Client: The target is a putative anti-sigma-factor antagonist from Megalodesulfovibrio gigas.

Target sequence: MVTHRLVMTENIVAATVSALRQAAEQAMDSGATRLQLDLARVQDLDSVGLSVLIGISMSLQRAGGALELYNVRDEVFDIIHSMRLDKHFQVHRFPTERDATSS

Starting binder sequence: SIKKQVKKLEKLKKELEKQKSEEDEQIAFVIEYVSEFYEEIEENPENYEEDLKDFKKQVRFLYDVIKTIGDKDNKVQQEVIKVYKKIMKEN

Co-folded model of the target and the binder:
């Protein structure tokens, strides 16, 4: 199992999502079966962005892997959860003040 | 019936996959997701009414994707929109 980690620097929306699609394709072409996306800087997710995440997740699942989302802010999580897409992705919410200071 | 309409979606998904466009492939992924959700509802009908409301959100999401990235001259995509409209009219 080969894991690739991407740090998102832009929102996951139609205007900006092509870079994510390209990076995911390159990772899978290089043999990655698990893709970890760091969404700490992501504040917005639209329908096109979500459809790209679905496509990536399904491609990884067909290879026996998974798409994993980390540091998901409440606003983005609410979109994913309201669409029941948390069955499709492994979603790890953004650490709260409590989580950030648990050490 | 909604079951009939979901079967039409699955057929249309296969037609989209044959068209080999990036947009049609993306729409087909969303259809697959929506169809899998409906299959789960049928397998666990205890919460059918609540789950049907969530299913209709999924079908509306499919419509939103087509409206954003689709092509109004693509006949297969327009057939998917017709199925969406029929599903939204069902109780």

Consultant: All structures and outcomes here are computed rather than measured, with each design judged at its predicted binding interface.

Client: What does Q26I/E40R/Q58R do to the binder?

Consultant: The design ranks lower than the start. Originally, binder Gln26 rests against target Ser51, binder Gln58 hydrogen-bonds to the backbone of target Met83, and binder Glu40 has no lasting contact. The edited binder cannot be placed reliably, so its contacts are unknown and no single edit can be blamed.

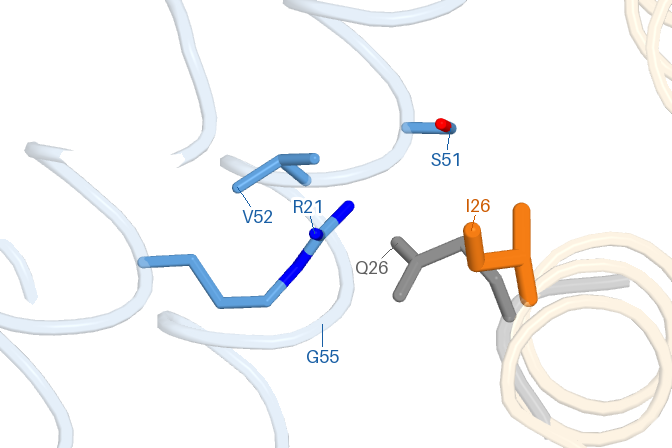
Q26I overlaid on the parent pose, with the old side chain in gray, the new one in orange, and target Arg21, Ser51, Val52 and Gly55 in blue. Here and below, any dashes link polar atoms that lie close in one sampled model; some don't hold up in repeat predictions, and the text doesn't count them.

Client: What about F61K?

Consultant: The modelled interface deteriorates sharply. Phe61, on binder helix 3, sits against target Ser47, Leu50, Ser51, Ile54 and Met83. With lysine, no dependable binding arrangement emerges, probably because burying a charge in this largely hydrophobic patch is costly.

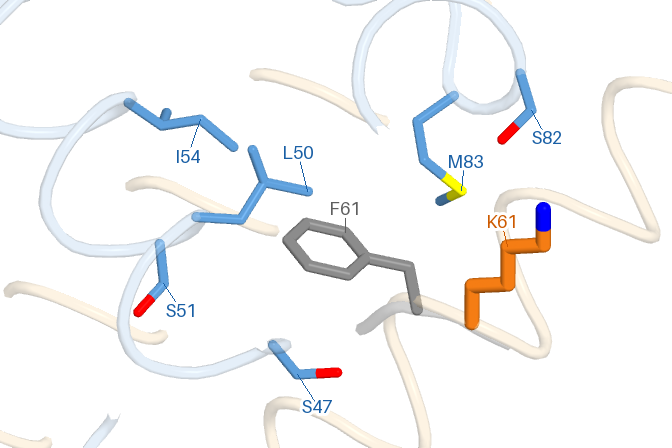
F61K overlaid on the parent pose, near target Ser47, Leu50, Ile54 and Met83.

Client: And Q26Y?

Consultant: It ranks lower. Gln26 on binder helix 2 lies against target Ser51, and a bulky ring may not fit there. That is tentative, because the new binder's position is uncertain.

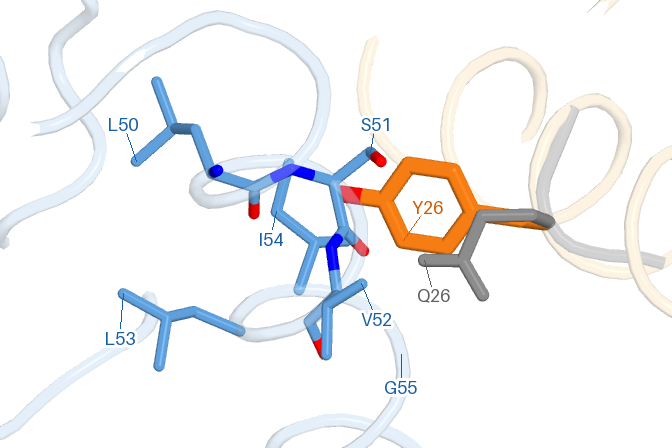
Q26Y overlaid on the parent pose, beside target Ser51, Val52, Ile54 and Gly55.

Client: How does D54P fare?

Consultant: The ranking hardly moves, and the start remains the parent sequence. Proline in helix 3 removes the packing and salt bridge between binder Asp54 and target Arg84. The binder also shifts: its Glu22 leaves target Arg21 and joins its Glu25 in pairing with target Arg62. Those new salt bridges may offset the losses.

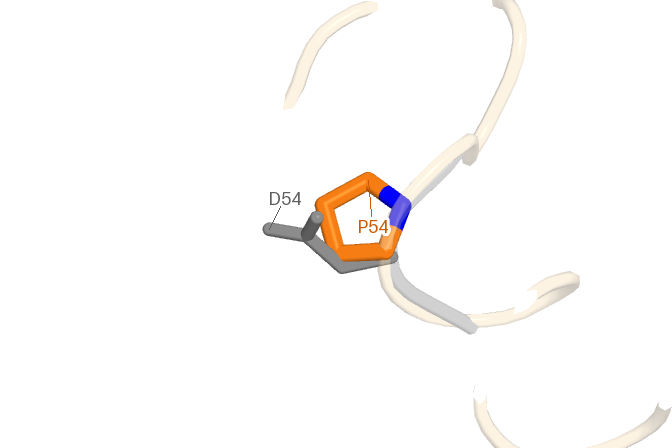
D54P with the old binder overlaid on the new pose and no target residue near enough to draw.

Client: What happens with Q58I?

Consultant: The modelled interface improves greatly, and this design becomes the parent sequence. Ile58 on binder helix 3 keeps glutamine's packing against target Met83 but gives up the hydrogen bond to its backbone, while binder Tyr33 loses contact with target His88. A nonpolar partner apparently suits the methionine well enough to outweigh this. Polar groups must shed water to enter an interface, and a hydrogen bond does not always repay that cost.

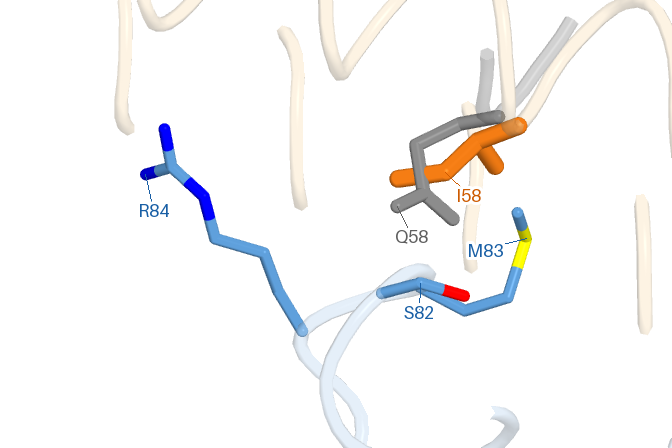
Q58I beside target Ser82, Met83 and Arg84.

Client: What does Q26N/E36T/F37D do from there?

Consultant: It ranks far lower. In the parent sequence, binder Gln26 now hydrogen-bonds to target Arg21 and Ser51; the shorter asparagine still touches that serine but makes neither bond. Binder Phe37 lies against target Arg84, and aspartate swaps that packing for a salt bridge, while binder position 36 stays marginal. Even with another salt bridge, from binder Glu40 to target Lys87, the new charge pairs seem not to cover the losses.

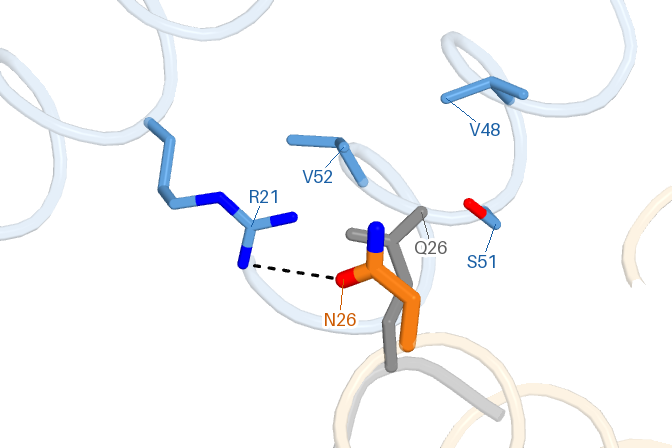
Q26N with target Arg21, Val48, Ser51 and Val52.

Client: And E15K/E22R/F61M?

Consultant: This design ranks higher, so all three edits enter the parent sequence. Binder Met61 keeps phenylalanine's contacts with target Ser47, Leu50, Ile54 and Met83, though not Ser51. Binder Arg22 rests against target Arg21, replacing a salt bridge with a normally unfavorable meeting of like charges, and position 15 on helix 1 stays out of the interface. Binder Asp64 also gains a hydrogen bond to target Ser47, and binder Tyr33 regains target His88. Flexible methionine may let the helices settle better, but the credit belongs to the set.

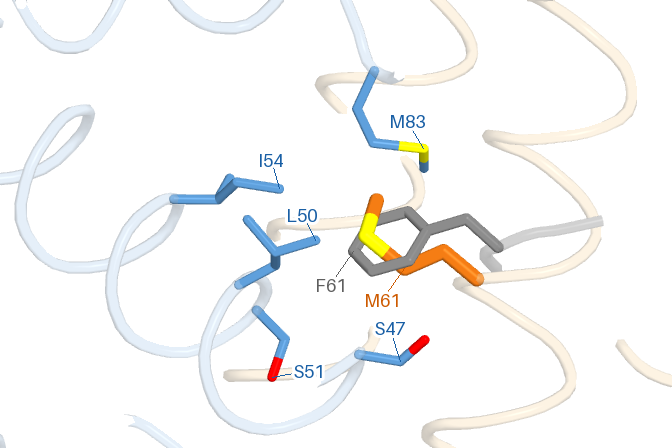
F61M among target Ser47, Leu50, Ser51, Ile54 and Met83.

Client: What comes of F29Y/L62F/V65I?

Consultant: The modelled interface deteriorates badly. In the parent sequence, binder Phe29 covers target Gly55 and Met58, binder Val65 meets target Ser47 and Ser51, and binder Leu62 has no consistent target partner. Each edit adds bulk, so crowding is plausible, but the new complex is too uncertain to show where.

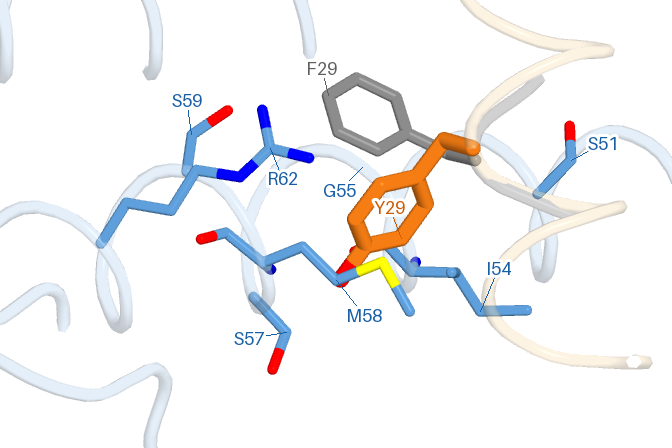
F29Y overlaid on the parent pose, near target Gly55, Met58, Ser59 and Arg62.

Client: How about E32I?

Consultant: It ranks much lower. Glu32 on binder helix 2 both lies along target Met58 and forms a salt bridge with target Arg62, and isoleucine keeps only the packing. Hydrogen bonds from binder Tyr33 to the target Arg84 backbone and from binder Asp64 to target Ser47 also disappear. Some extra packing appears nearby, yet the charge pair seems to matter more.

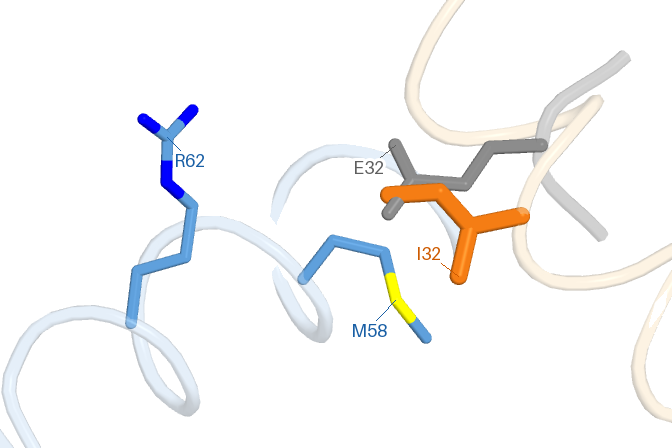
E32I next to target Met58 and Arg62.

Client: What is the effect of K13A/F29N/E36I?

Consultant: The design ranks about level with the parent sequence and is not adopted. Binder Asn29 touches target Gly55 and Met58 as phenylalanine does. Binder position 13 remains outside the interface, and position 36 still only grazes target Met58 and His88. In this combination at least, binder position 29 does not seem to need a ring.

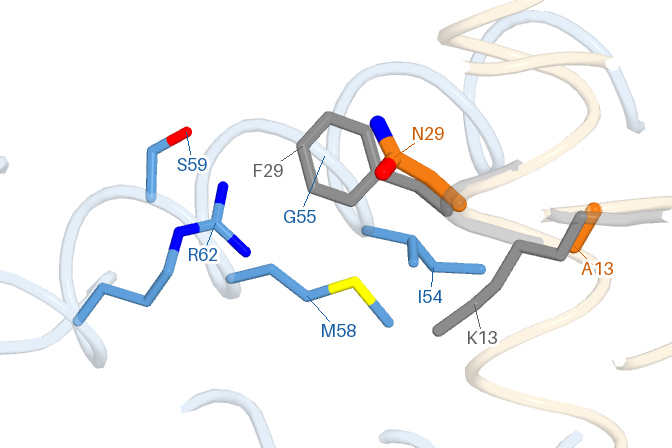
F29N and K13A, shown with target Ile54, Gly55, Met58, Ser59 and Arg62.

Client: And E39D?

Consultant: The modelled interface is essentially unchanged, and the parent sequence stays. Neither acid at this helix 2 position engages the target steadily, so shortening the side chain presumably has little to disturb.

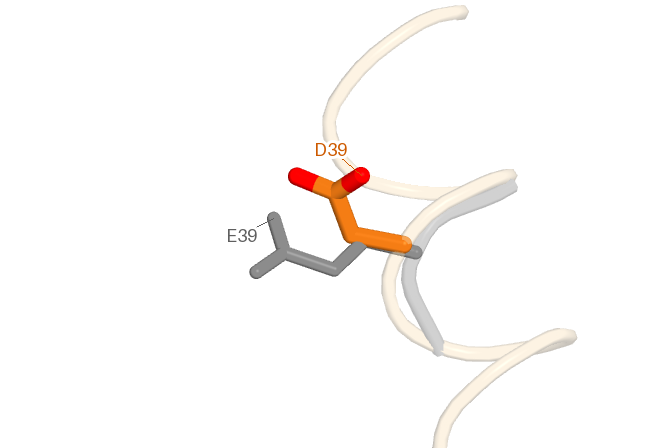
E39D, with no target residue within drawing range.

Client: What does Q26V do?

Consultant: The ranking falls steeply. Binder Gln26 hydrogen-bonds to target Ser51, whereas valine's side chain cannot and merely brushes target Gly55. Binder Asp54 also loses its packing against target Arg84. Since designs with tyrosine, isoleucine or asparagine here rank lower too, the last two alongside other edits, the site probably favors glutamine's combination of reach and polarity.

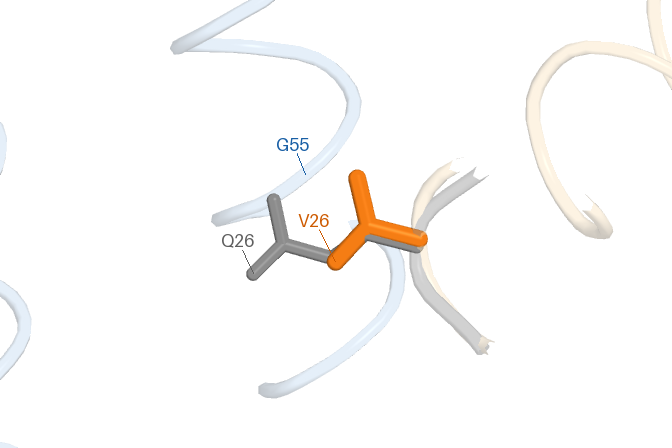
Q26V near target Gly55, with the old binder overlaid on the new pose.

Client: How does F29Y/Y33S/I69D compare?

Consultant: It ranks far below the parent sequence. Binder Tyr33 normally nestles against target Ile54, Leu85 and His88 and hydrogen-bonds to the backbone of target Met83 and Arg84; serine is probably too short to do both. Aspartate puts a charge where binder Ile69 meets target Val48, and F29Y adds a hydroxyl to the ring covering target Gly55 and Met58. Any of these could contribute, and there is no trustworthy placement of the new binder to inspect.

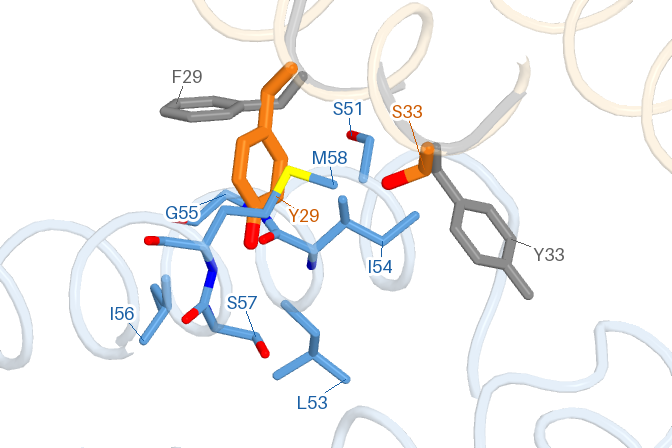
F29Y and Y33S overlaid on the parent pose, with target Ser51, Ile54, Gly55 and Met58.

Client: What about E32R/Y33F/K57G?

Consultant: The modelled interface deteriorates greatly. Binder Arg32 still touches target Met58 but faces target Arg62 with a like charge. Binder Phe33 keeps the ring contacts while losing tyrosine's hydrogen bonds to the target backbone. Binder position 57 makes only glancing contact either way, though glycine can loosen a helix. Harm from the charge reversal would fit E32I, but the edits are not separated.

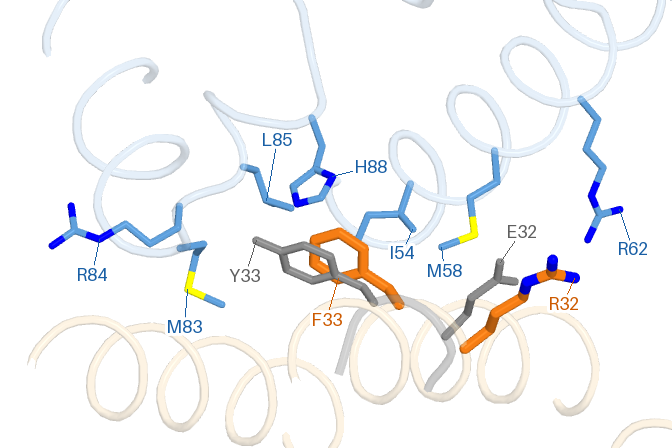
Y33F and E32R with target Ile54, Met58, Arg62, Met83, Arg84, Leu85 and His88.

Client: And E32G?

Consultant: It ranks far lower. Glycine has no side chain to reach target Met58 or Arg62, and it may also weaken binder helix 2. The prediction does not settle on a clear complex, so both explanations are inferences.

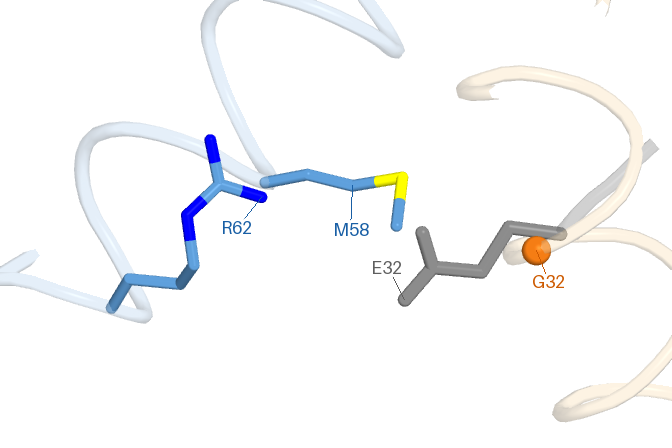
E32G with target Met58 and Arg62.

Client: What happens with R60K?

Consultant: There is no real change in rank, so the parent sequence keeps arginine. Both side chains are positive, and neither holds a contact with the target from this spot on helix 3.

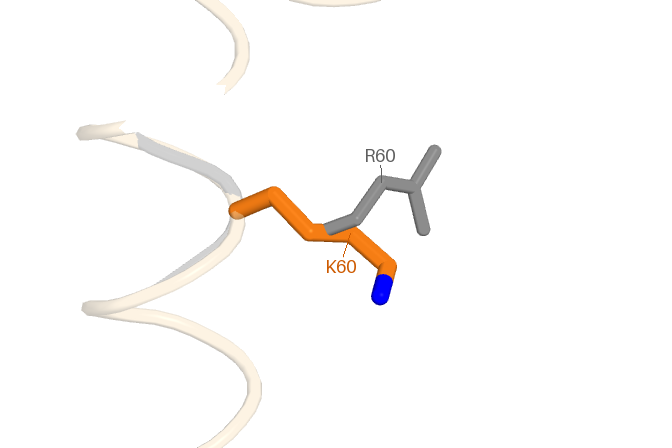
R60K, with no target residue close enough to appear.

Client: How does E36I do alone?

Consultant: It ranks about the same and is not carried forward. Like glutamate, binder Ile36 only skims target Met58 and His88, which suggests a tolerant position at the rim. Target Met83 meanwhile trades its contact with binder Met61 for packing against binder Lys57.

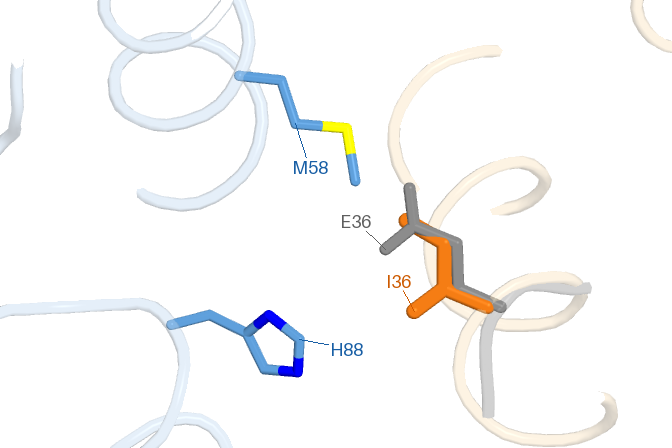
E36I near target Met58 and His88.

Client: What about F29W/E32Q/V65M?

Consultant: A large deterioration of the modelled interface follows. Binder Gln32 keeps neither glutamate's salt bridge to target Arg62 nor its contact with target Met58. Binder Trp29 meets target Ile54 and Met58 but leaves Gly55, and binder Met65 keeps target Ser51 but loses Ser47. The binder shifts, and its Gln26 no longer hydrogen-bonds to target Ser51. Losing the acid at position 32 again accompanies a steep fall, though the two larger side chains may share responsibility.

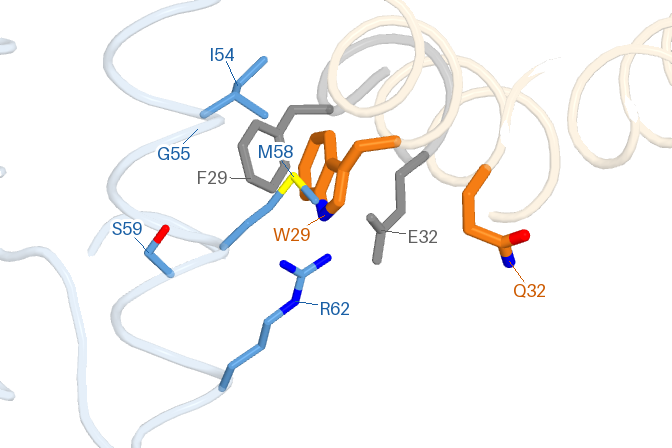
F29W and E32Q with target Ile54, Gly55, Met58, Ser59 and Arg62.

Client: And F29W/D51S/I58V?

Consultant: The modelled interface holds roughly steady, and the parent sequence is retained. Binder Trp29 keeps target Gly55 and Met58 and also reaches target Arg21, which gains a salt bridge with binder Glu25. The binder's Ser51 hydrogen-bonds to target Arg84 in place of aspartate's salt bridge, and its Val58 still contacts target Met83, while its Val65 loses the target's Ser51. Gains and losses may cancel, but tryptophan at binder position 29 can evidently be accommodated.

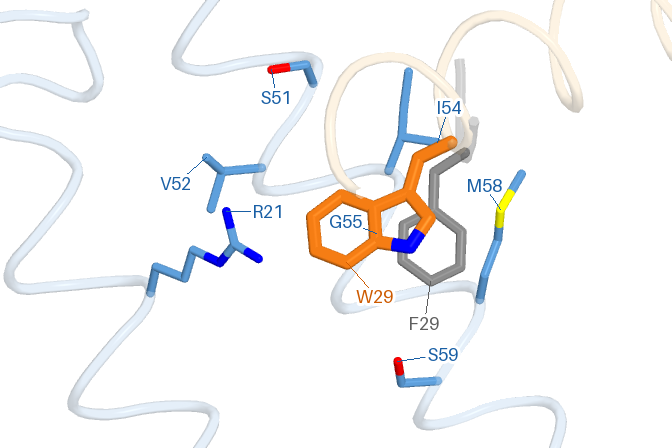
F29W with target Arg21, Ile54, Gly55 and Met58.

Client: Which design ranks highest overall?

Consultant: The one carrying E15K/E22R/Q58I/F61M, which ranks far above the start and has a confidently predicted interface.

Final binder sequence: SIKKQVKKLEKLKKKLEKQKSREDEQIAFVIEYVSEFYEEIEENPENYEEDLKDFKKIVRMLYDVIKTIGDKDNKVQQEVIKVYKKIMKEN

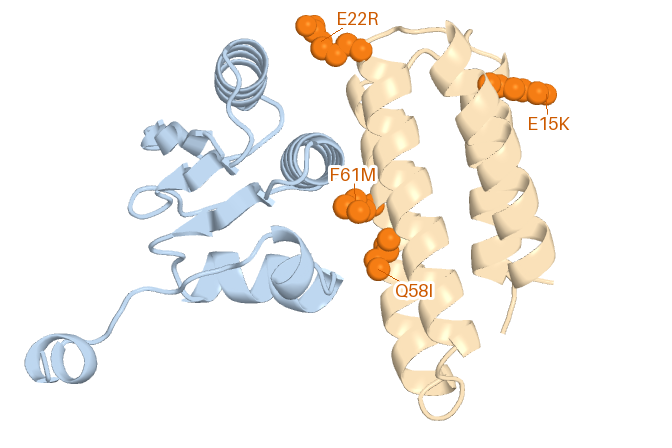
The whole final complex, with the target in pale blue, the binder in pale orange and the side chains that differ from the start as orange spheres.

Client: What does this target want from a binder?

Consultant: The predictions favor hydrophobic packing from helices 2 and 3, supported by specific polar contacts. Binder position 58 does best with a nonpolar side chain against target Met83, isoleucine being the clearest single gain. Binder position 61 suits methionine or phenylalanine against target Leu50, Ile54 and Met83. On helix 2, the predictions favor binder Glu32 paired with target Arg62 and binder Gln26 reaching target Ser51.

Binder Tyr33, which combines ring packing with hydrogen bonds to the target backbone, also looks worth keeping. So do binder Phe37 against target Arg84, binder Val65 by target Ser47 and Ser51, and binder Ile69 against target Val48, although all four are changed only alongside other edits. There is more freedom at binder positions 36, 39 and 60. Position 29 accepts asparagine or tryptophan in some combinations, and designs lacking either one of the salt bridges to target Arg84 can hold their rank.

The predictions argue against lysine at binder position 61, replacing binder Gln26, removing the acid at position 32, and enlarging positions 29 and 65 together, though that last warning rests on combined edits.